# Mutating an antibody against UPF0235 protein KF871_15505

The target was the bacterial UPF0235 protein KF871_15505.

Target sequence: MDVLVKPNAKTSELSDNGDGTWTARIAAPPVDGKANEALIALVAKHFGCAKSRVTIKSGASGRRKRLVVEDGG

Starting antibody Fv, with its heavy chain (HC) and light chain (LC) each numbered sequentially: VH: EVQLVESGGGLVQPGGSLRLSCAASGYTFKDDPMNWVRQAPGKGLEWMGWIDPDSGDTIYADSVKGRFTFSLDTSKSTAYLQMNSLRAEDTAVYYCARTGDYYYLDYWGQGTLVTVSS VL: DIQMTQSPSSLSASVGDRVTITCKASQNIYNVLAWYQQKPGKAPKALIYSASTLESGVPYRFSGSGSGTDFTLTISSLQPEDFATYYCQQEYSPLWTFGQGTKVEIK

Computed backbone of the complex, before any changes:
């Protein structure tokens, strides 16, 4: 899944844009470790899976990230 | 290939109003917040705030809140800065600049001068 | 909001000198800091982001360091085209702030 990240939001929210892309509002500052941890947690919560099923495949640093969510979780 | 072009600057009297435009090209306009930054003659840079073209959300710096409004025309890939109740201290070069993928301002327009004088 | 204080406000240097400019944040901003160069009559240009990452096309004589509250921009060997005003900026908070600038002039 391709995700555009918006840090420093009031609340965390994941939105499906309907075209294979997603927008993630993250209630965390744009610090790579903090934002990425919050993003993984948000995606895992949305799909009802363990955090270990969610991997940032590219874009660990920056707003545009590609995530993989493993099936069977 | 990314270009930002400001326009609409000029001479205006105190208490007057002016609208600046920032025409964007060479990228997907809705993806990147548009920032406004001003610089008074001989002074430093002042961040004024941004507008998110995707959601229409805005953040204003305290110095401009209430008098200045950001808006968009997404069909023209253009951001606007409406300035009302202008004061002499609003005299500055006004830049638009986009938020890049790593959160800094990666592309800037050339700036447009606003002079507020009697 | 987060105040950014640059030192010095101005300096004079010769071509070939090593130049160091500091930027101090009023609270921890981790590494969420950029450096900009501005020449007279021109728009600012990004040099460094995330405190230490060079923007594409920026000469390697520019380097950035620091984290937390104390940050440094270094020009290892000043060139004629480097005489400009330099600004730091934090993007950590929702309200972004610039430092007041450091003018680098010919001695």
């Amino acid at each position: 899944m391709d995700v555009l990240v918006k840090p420093n939001a009031k609340t965390s929210e994941l939105s499906d844009n309907g075209d294979g892309t997603w927008t993630a509002r993250i209630a965390a500052p744009p610090v790579d470790g903090k934002a990425n941890e919050a993003l993984i947690a948000l995606v895992a919560k949305h799909f009802g899976c363990a955090k270990s099923r969610v991997t940032i495949k590219s874009g660990a640093s920056g707003r545009r990230k590609r995530l993989v969510v493993e099936d069977g979780g | 290939e990314v270009q930002l072009v400001e326009s609409g600057g000029g001479l205006v009297q105190p208490g007057g109003s002016l609208r600046l435009s920032c025409a964007a090209s060479g990228y997907t306009f809705k993806d990147d917040p548009m920032n406004w930054v001003r610089q008074a003659p001989g002074k430093g840079l002042e961040w004024m705030g941004w507008i998110d073209p995707d959601s229409g959300d805005t953040i204003y710096a305290d110095s401009v809140k209430g008098r200045f409004t950001f808006s968009l025309d997404t069909s023209k890939s253009t951001a606007y800065l409406q300035m009302n109740s202008l004061r002499a201290e609003d005299t500055a070069v006004y830049y638009c600049a986009r938020t890049g993928d790593y959160y800094y301002l990666d592309y800037w327009g050339q700036g447009t001068l606003v002079t507020v004088s009697s | 909001d987060i105040q950014m204080t640059q030192s010095p406000s101005s300096l004079s240097a010769s071509v070939g000198d090593r130049v160091t400019i500091t930027c101090k944040a009023s609270q921890n901003i981790y590494n969420v800091l950029a450096w900009y160069q501005q020449k007279p009559g021109k728009a600012p240009k990004a040099l460094i982001y995330s405190a230490s990452t060079l923007e594409s096309g920026v000469p390697y004589r520019f380097s950035g360091s620091g984290s937390g509250t104390d940050f440094t921009l270094t020009i290892s060997s000043l060139q004629p085209e480097d005489f400009a005003t330099y600004y730091c900026q934090q993007e950590y908070s929702p309200l972004w702030t610039f430092g007041q600038g450091t003018k680098v002039e010919i001695k």

Every structure here was predicted, and every verdict on binding was computed from those models rather than measured.

## The heavy-chain loops facing target K6 and R63

The first mutant, HC D54W, replaced a CDR-H2 aspartate that formed a salt bridge with target K6. As a predicted binder, it was about equal to the starting design. The tryptophan lay against target K6, S15 and T23 and hydrogen-bonded to T23, while HC T99 lost its backbone hydrogen bond to target R63. The added packing may simply have offset the lost polar contacts. The starting design remained the template, the best design so far on which each new mutant was built.

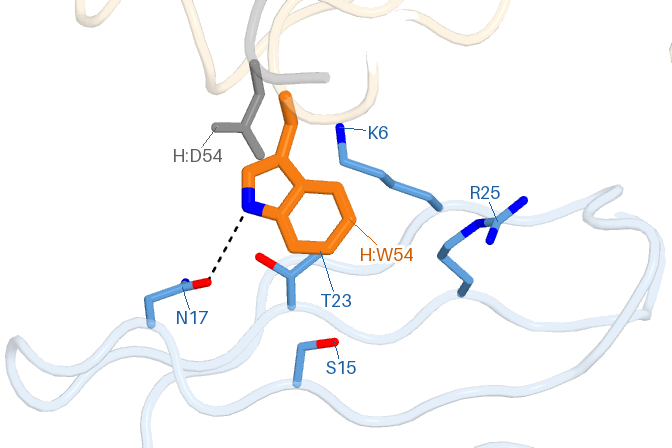
HC D54W near target K6, S15 and T23, with the old side chain in gray, the new one in orange and target residues in blue. Here and below, any dashes link polar atoms that lie close in one sampled model; only those that persist from model to model count as bonds in the text.

Next, HC D101E was paired with LC P94M. In CDR-H3, HC D101 made a backbone-to-backbone hydrogen bond with target R63 and a salt bridge with target R64; in CDR-L3, LC P94 rested on target N8. Predicted binding hardly moved, and neither mutation was kept. The glutamate preserved both bonds and added others to the target backbone, while the methionine still touched target N8. Both seemed to do much the same jobs as their predecessors.

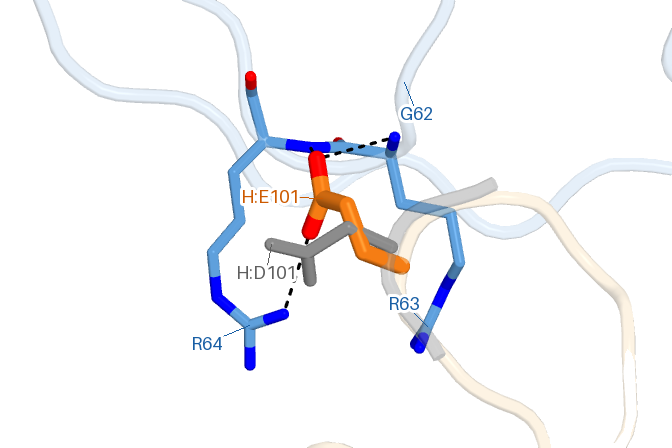
HC D101E beside target G62, R63 and R64.

HC G100R put an arginine in place of a CDR-H3 glycine whose backbone hydrogen-bonded to target R63. This mutant was a poorer predicted binder than the template. It could not be placed reliably on the target, so its contacts were unknown. Plausibly the loop needed glycine's flexibility, or a positive charge was unwelcome in a loop facing two target arginines.

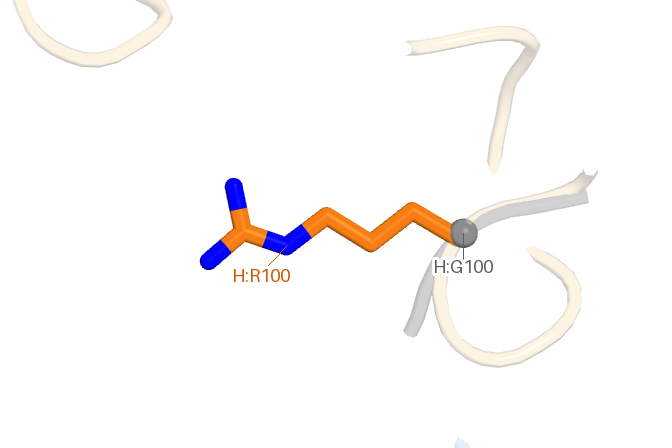
HC G100R laid onto the template's pose, with no target residue close enough to draw.

HC Y102F removed the hydroxyl from a CDR-H3 tyrosine that lay over target S61 and G62. The result was neither a better nor a poorer predicted binder. Phenylalanine covered the same two residues, suggesting that the hydroxyl contributed little.

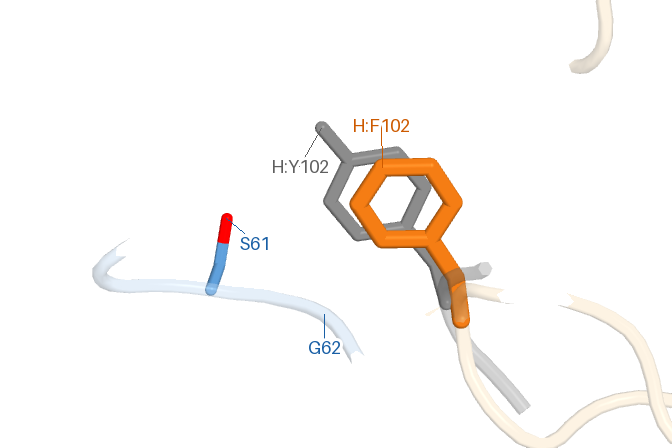
HC Y102F alongside target S61 and G62.

In CDR-H1, HC P33R replaced a proline that only grazed target R63. The mutant was a far better predicted binder and became the template. The arginine ran along target K6 and hydrogen-bonded to the backbone of target P7. Its long side chain probably supplied an anchor that proline could not, since arginine donates hydrogen bonds well to backbone carbonyls.

Other contacts shifted too. The backbones of HC K30 and HC T58 gained hydrogen bonds to target K6 and K10, respectively, and HC S55 settled against target R25. Salt bridges from HC D32 to target R64 and from HC D54 to target K6 disappeared, as did the HC T99 bond to target R63.

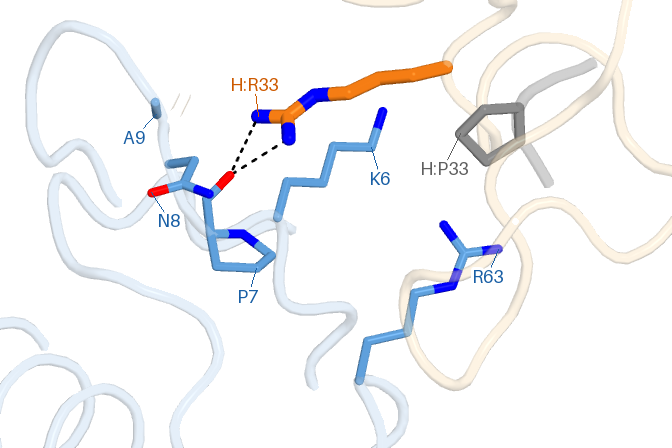
HC P33R among target K6, P7, N8, A9 and R63.

The following mutant combined HC D31W and HC T58D. HC D31 touched target L4, bonded to target R63 through its backbone and formed a salt bridge with target R64, while HC T58 had its backbone bond to target K10. Together they made a comparable predicted binder, and the template stood. The tryptophan gave up the salt bridge but reached target N17, the new aspartate paired with target K10, and HC K30 lost its bond to target K6. Gains and losses may have cancelled.

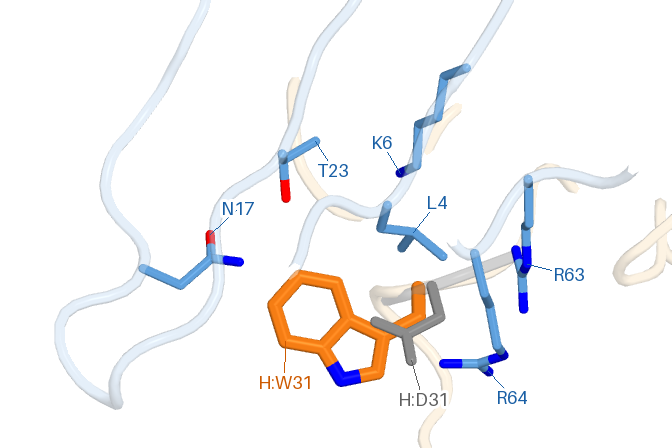
HC D31W with target L4, N17, R63 and R64.

## CDR-L3 and the target loops at N8 and P29

LC E91Y changed a CDR-L3 glutamate whose backbone hydrogen-bonded to target N8. It gave a better predicted binder and joined HC P33R in the template. The tyrosine only brushed target N8 and P30, so direct contacts did not explain the gain. It may have helped support the neighboring loops.

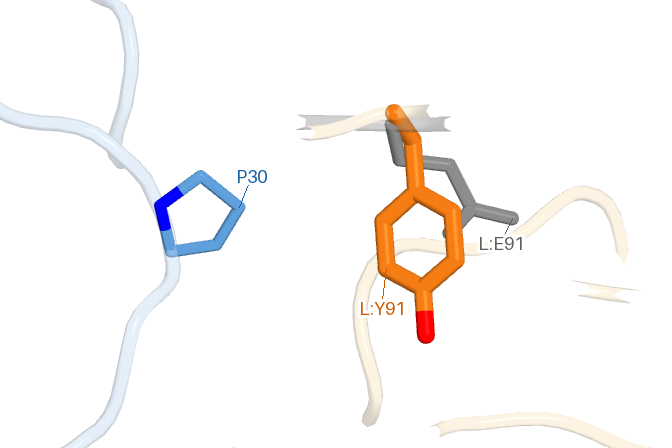
LC E91Y near target P30.

HC R33K and LC Y92W were then made together. HC R33 held target K6 and the P7 backbone, while LC Y92 lay against target P29 and V31 and made a backbone hydrogen bond to target N8. The pair produced a much poorer predicted binder. The lysine kept the bond to target P7 but no longer packed against K6. The tryptophan retained the tyrosine's contacts, although LC P94 came away from target N8. Lost packing at HC 33 or extra bulk at LC 92 could each have been responsible.

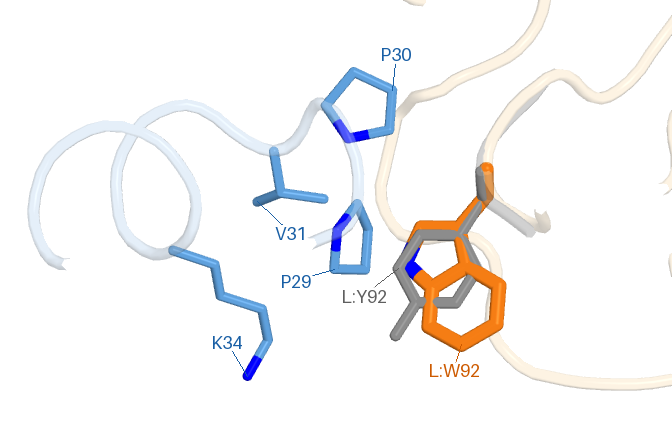
LC Y92W beside target P29, P30, V31 and K34.

## The aspartates facing target R25 and R64

HC D54W was tried again on the current template, where the aspartate's salt bridge went to target R25. Predicted binding came out about level, and the mutation was left behind. The tryptophan spread over target S15, T23 and R25, and HC D57 replaced HC D52 as a salt-bridge partner for R25. With several acidic residues, CDR-H2 apparently could compensate in this setting.

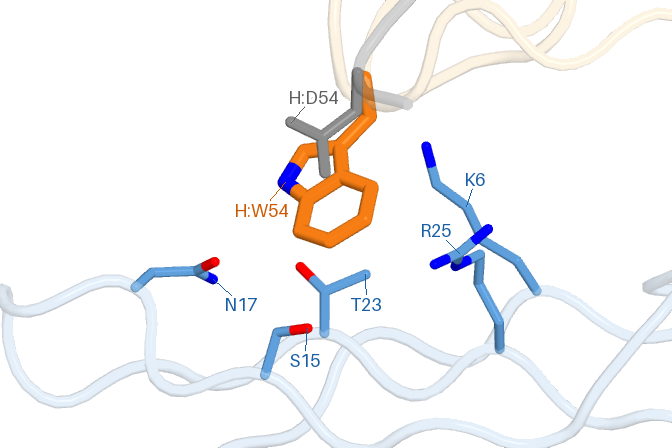
HC D54W with target K6, S15, T23 and R25.

HC D31W also returned, now alone, replacing the aspartate that touched target L4 and paired with target R64. This was an equivalent predicted binder, so the aspartate stayed. The ring contacted target L4 and N17 and the backbone bond to target R63 survived, but HC K30 again lost its bond to target K6. Here packing seemed a roughly even trade for charge pairing.

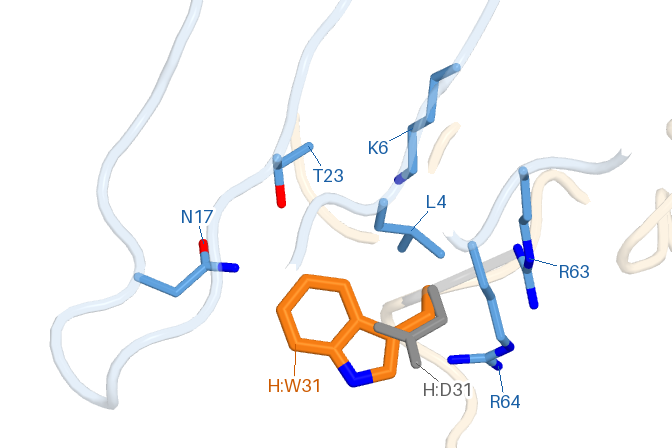
HC D31W near target L4, K6, N17 and R64.

## CDR-H3 along target G62 and R63

Another mutant carried HC Y103D and LC W96S. HC Y103 sat among target P7, P30, G62 and R63 and hydrogen-bonded to the backbone of the last two, whereas LC W96 scarcely reached target N8. A better predicted binder resulted, and both mutations entered the template.

The aspartate still touched target P7, P30 and R63, and the serine made no consistent target contact. The backbones of HC T99 and HC G100 gained hydrogen bonds to target R63, while HC D101 lost a salt bridge to it. Removing two bulky rings may have let CDR-H3 fit more closely around that arginine, but neither mutation could be credited separately.

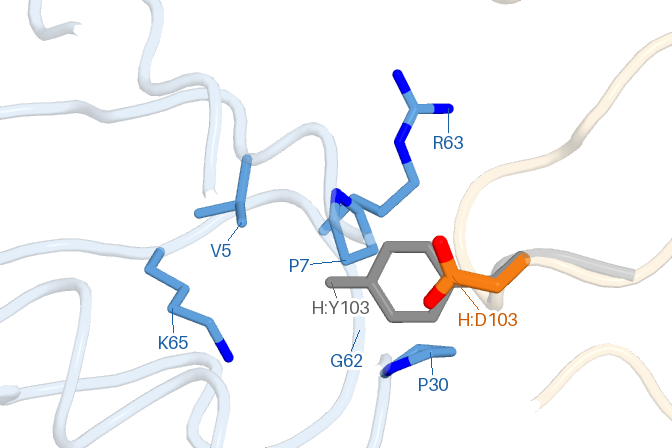
HC Y103D among target P7, P30, G62 and R63.

HC Y102F was repeated in this altered loop, where the tyrosine rested on target G62 alone. Mutant and template were similar predicted binders, and the tyrosine was retained. Phenylalanine touched both target S61 and G62, again implying that the hydroxyl was dispensable.

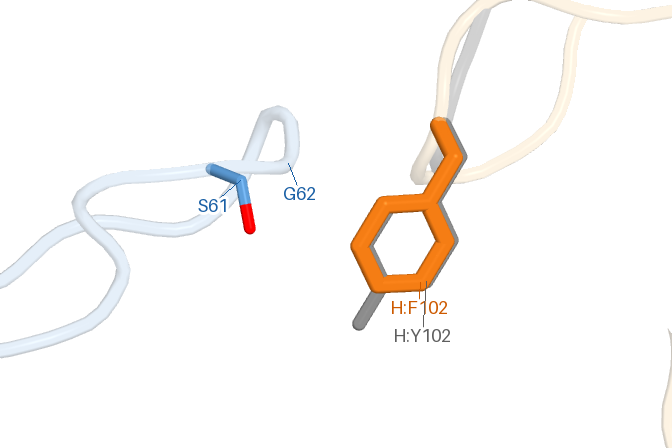
HC Y102F next to target S61 and G62.

## The flanks at target R25 and V31

HC D54W was next combined with LC Y92R, replacing the aspartate paired with target R25 and the tyrosine covering target P29 and V31. This mutant was a far poorer predicted binder. The arginine kept its contact with target P29 and its backbone bond to N8, but lost V31. The tryptophan lay on target S15, T23 and R25, and HC D57 again took over the R25 salt bridge from HC D52. A charged, flexible side chain probably suited the nonpolar proline and valine less well than a ring, though this mutant alone could not divide the blame.

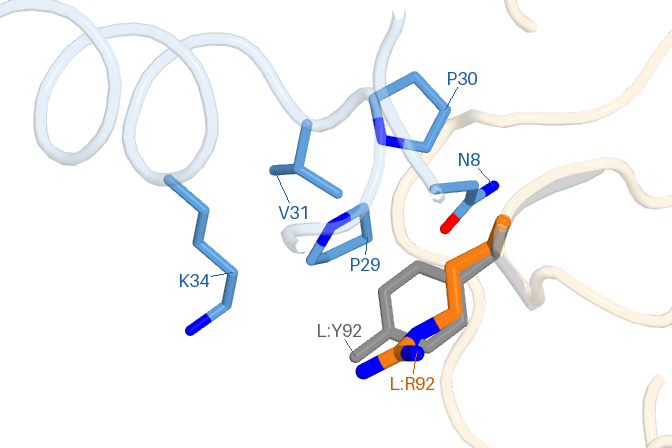
LC Y92R with target N8, P29, V31 and K34.

HC D54W was then made by itself on the same template, removing the same salt bridge to target R25. This time it yielded a poorer predicted binder. The tryptophan touched target S15 and R25 but not T23. HC D31 lost its contact with target L4 and its bond to R63, and took over the backbone bond to target K6 from HC K30. Meanwhile HC D57 reached target K10, and HC D103 paired with target R63.

Since the mutation had been neutral on earlier templates, its cost seemed to depend on the surrounding loops. The drop was smaller than that of the double mutant, suggesting that LC Y92R had done additional harm.

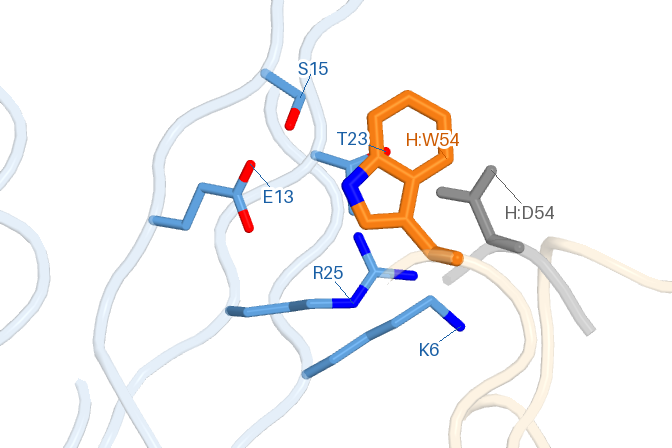
HC D54W beside target K6, E13, S15, T23 and R25.

## CDR-H1 and the light-chain loops

HC K30S shortened a CDR-H1 lysine that bonded to target K6 through its backbone. Predicted binding was essentially unchanged, and the template kept its lysine. Serine made the same bond, as might be expected of a contact that did not use the side chain.

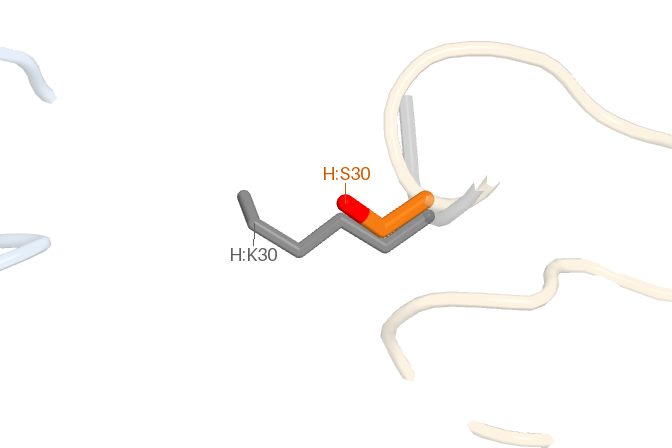
HC K30S, with no target residue near enough to draw.

HC R33K was then paired with LC Y91G. The arginine lay along target K6 and bonded to the P7 backbone, and in this template LC Y91 made a backbone hydrogen bond to target N8. The combination was a much poorer predicted binder. Both hydrogen bonds persisted, but the lysine again failed to pack against target K6. HC D52 lost its salt bridge to target R25, HC T99 its bond to target R63 and HC D103 its contact with target P7, while HC I59 gained one with target K10.

Both mutants carrying HC R33K fared badly, hinting that arginine's reach and flat head mattered beyond its charge. Lysine was never tested alone, however, and losing the LC 91 ring may also have hurt.

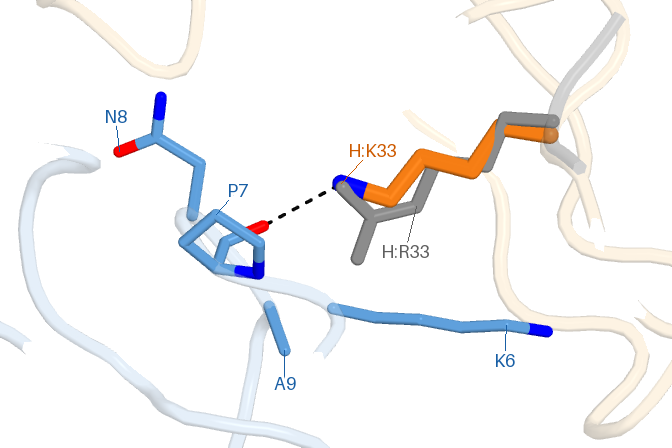
HC R33K near target K6, P7, N8 and A9.

In CDR-L2, LC T53K replaced a threonine with no consistent target contact. It was about as good a predicted binder as the template and was not adopted. The lysine merely skimmed target S61, probably too far toward the edge to matter.

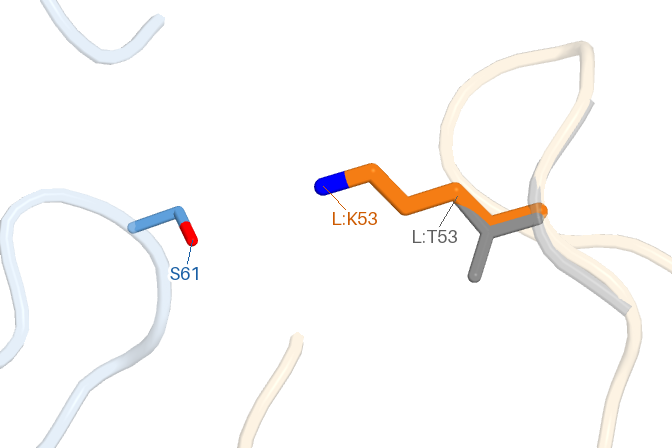
LC T53K near target S61.

## What the target wants from a binder

The best design carried HC P33R, HC Y103D, LC E91Y and LC W96S. It was a far better predicted binder than the starting antibody, with a confidently modelled interface.

Final sequence: VH: EVQLVESGGGLVQPGGSLRLSCAASGYTFKDDRMNWVRQAPGKGLEWMGWIDPDSGDTIYADSVKGRFTFSLDTSKSTAYLQMNSLRAEDTAVYYCARTGDYDYLDYWGQGTLVTVSS VL: DIQMTQSPSSLSASVGDRVTITCKASQNIYNVLAWYQQKPGKAPKALIYSASTLESGVPYRFSGSGSGTDFTLTISSLQPEDFATYYCQQYYSPLSTFGQGTKVEIK

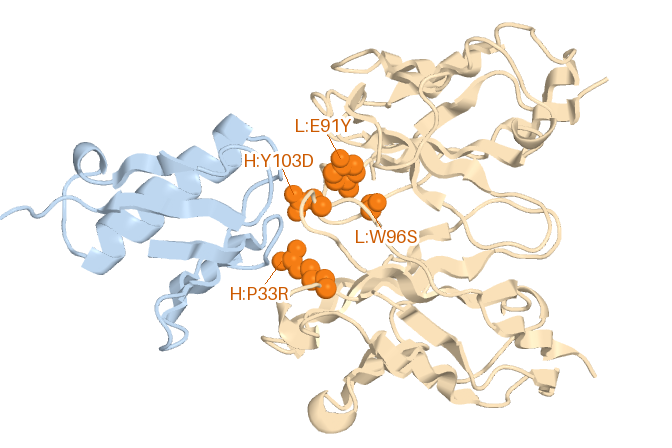
The whole final complex, with the target in pale blue, the antibody in pale orange and side chains that differ from the start as orange spheres.

The predictions favored an acidic heavy-chain surface against this basic site: HC D31 and HC D101 paired with target R64, HC D32 with target R63, HC D52 with target K6 and R25, and HC D54 with target R25. Yet the largest gain came from a positive residue, arginine at HC 33, which reached target K6 and the P7 backbone. Local fit apparently counted for more there than overall charge.

They also favored glycine at HC 100, in a stretch of backbone that bonded to target R63, and aspartate at HC 103 together with serine at LC 96. On the light chain they preferred tyrosine to glutamate at LC 91, and the best design kept LC Y92 against target P29 and V31.

The changes to avoid, by these predictions, were arginine at HC 100 and, in the final setting, tryptophan at HC 54. Lysine at HC 33, glycine at LC 91, and arginine or tryptophan at LC 92 were suspect, though seen only in double mutants. The mutations tried at HC 30, 31, 58, 101 and 102 and at LC 53 and 94 were tolerated but brought no predicted gain.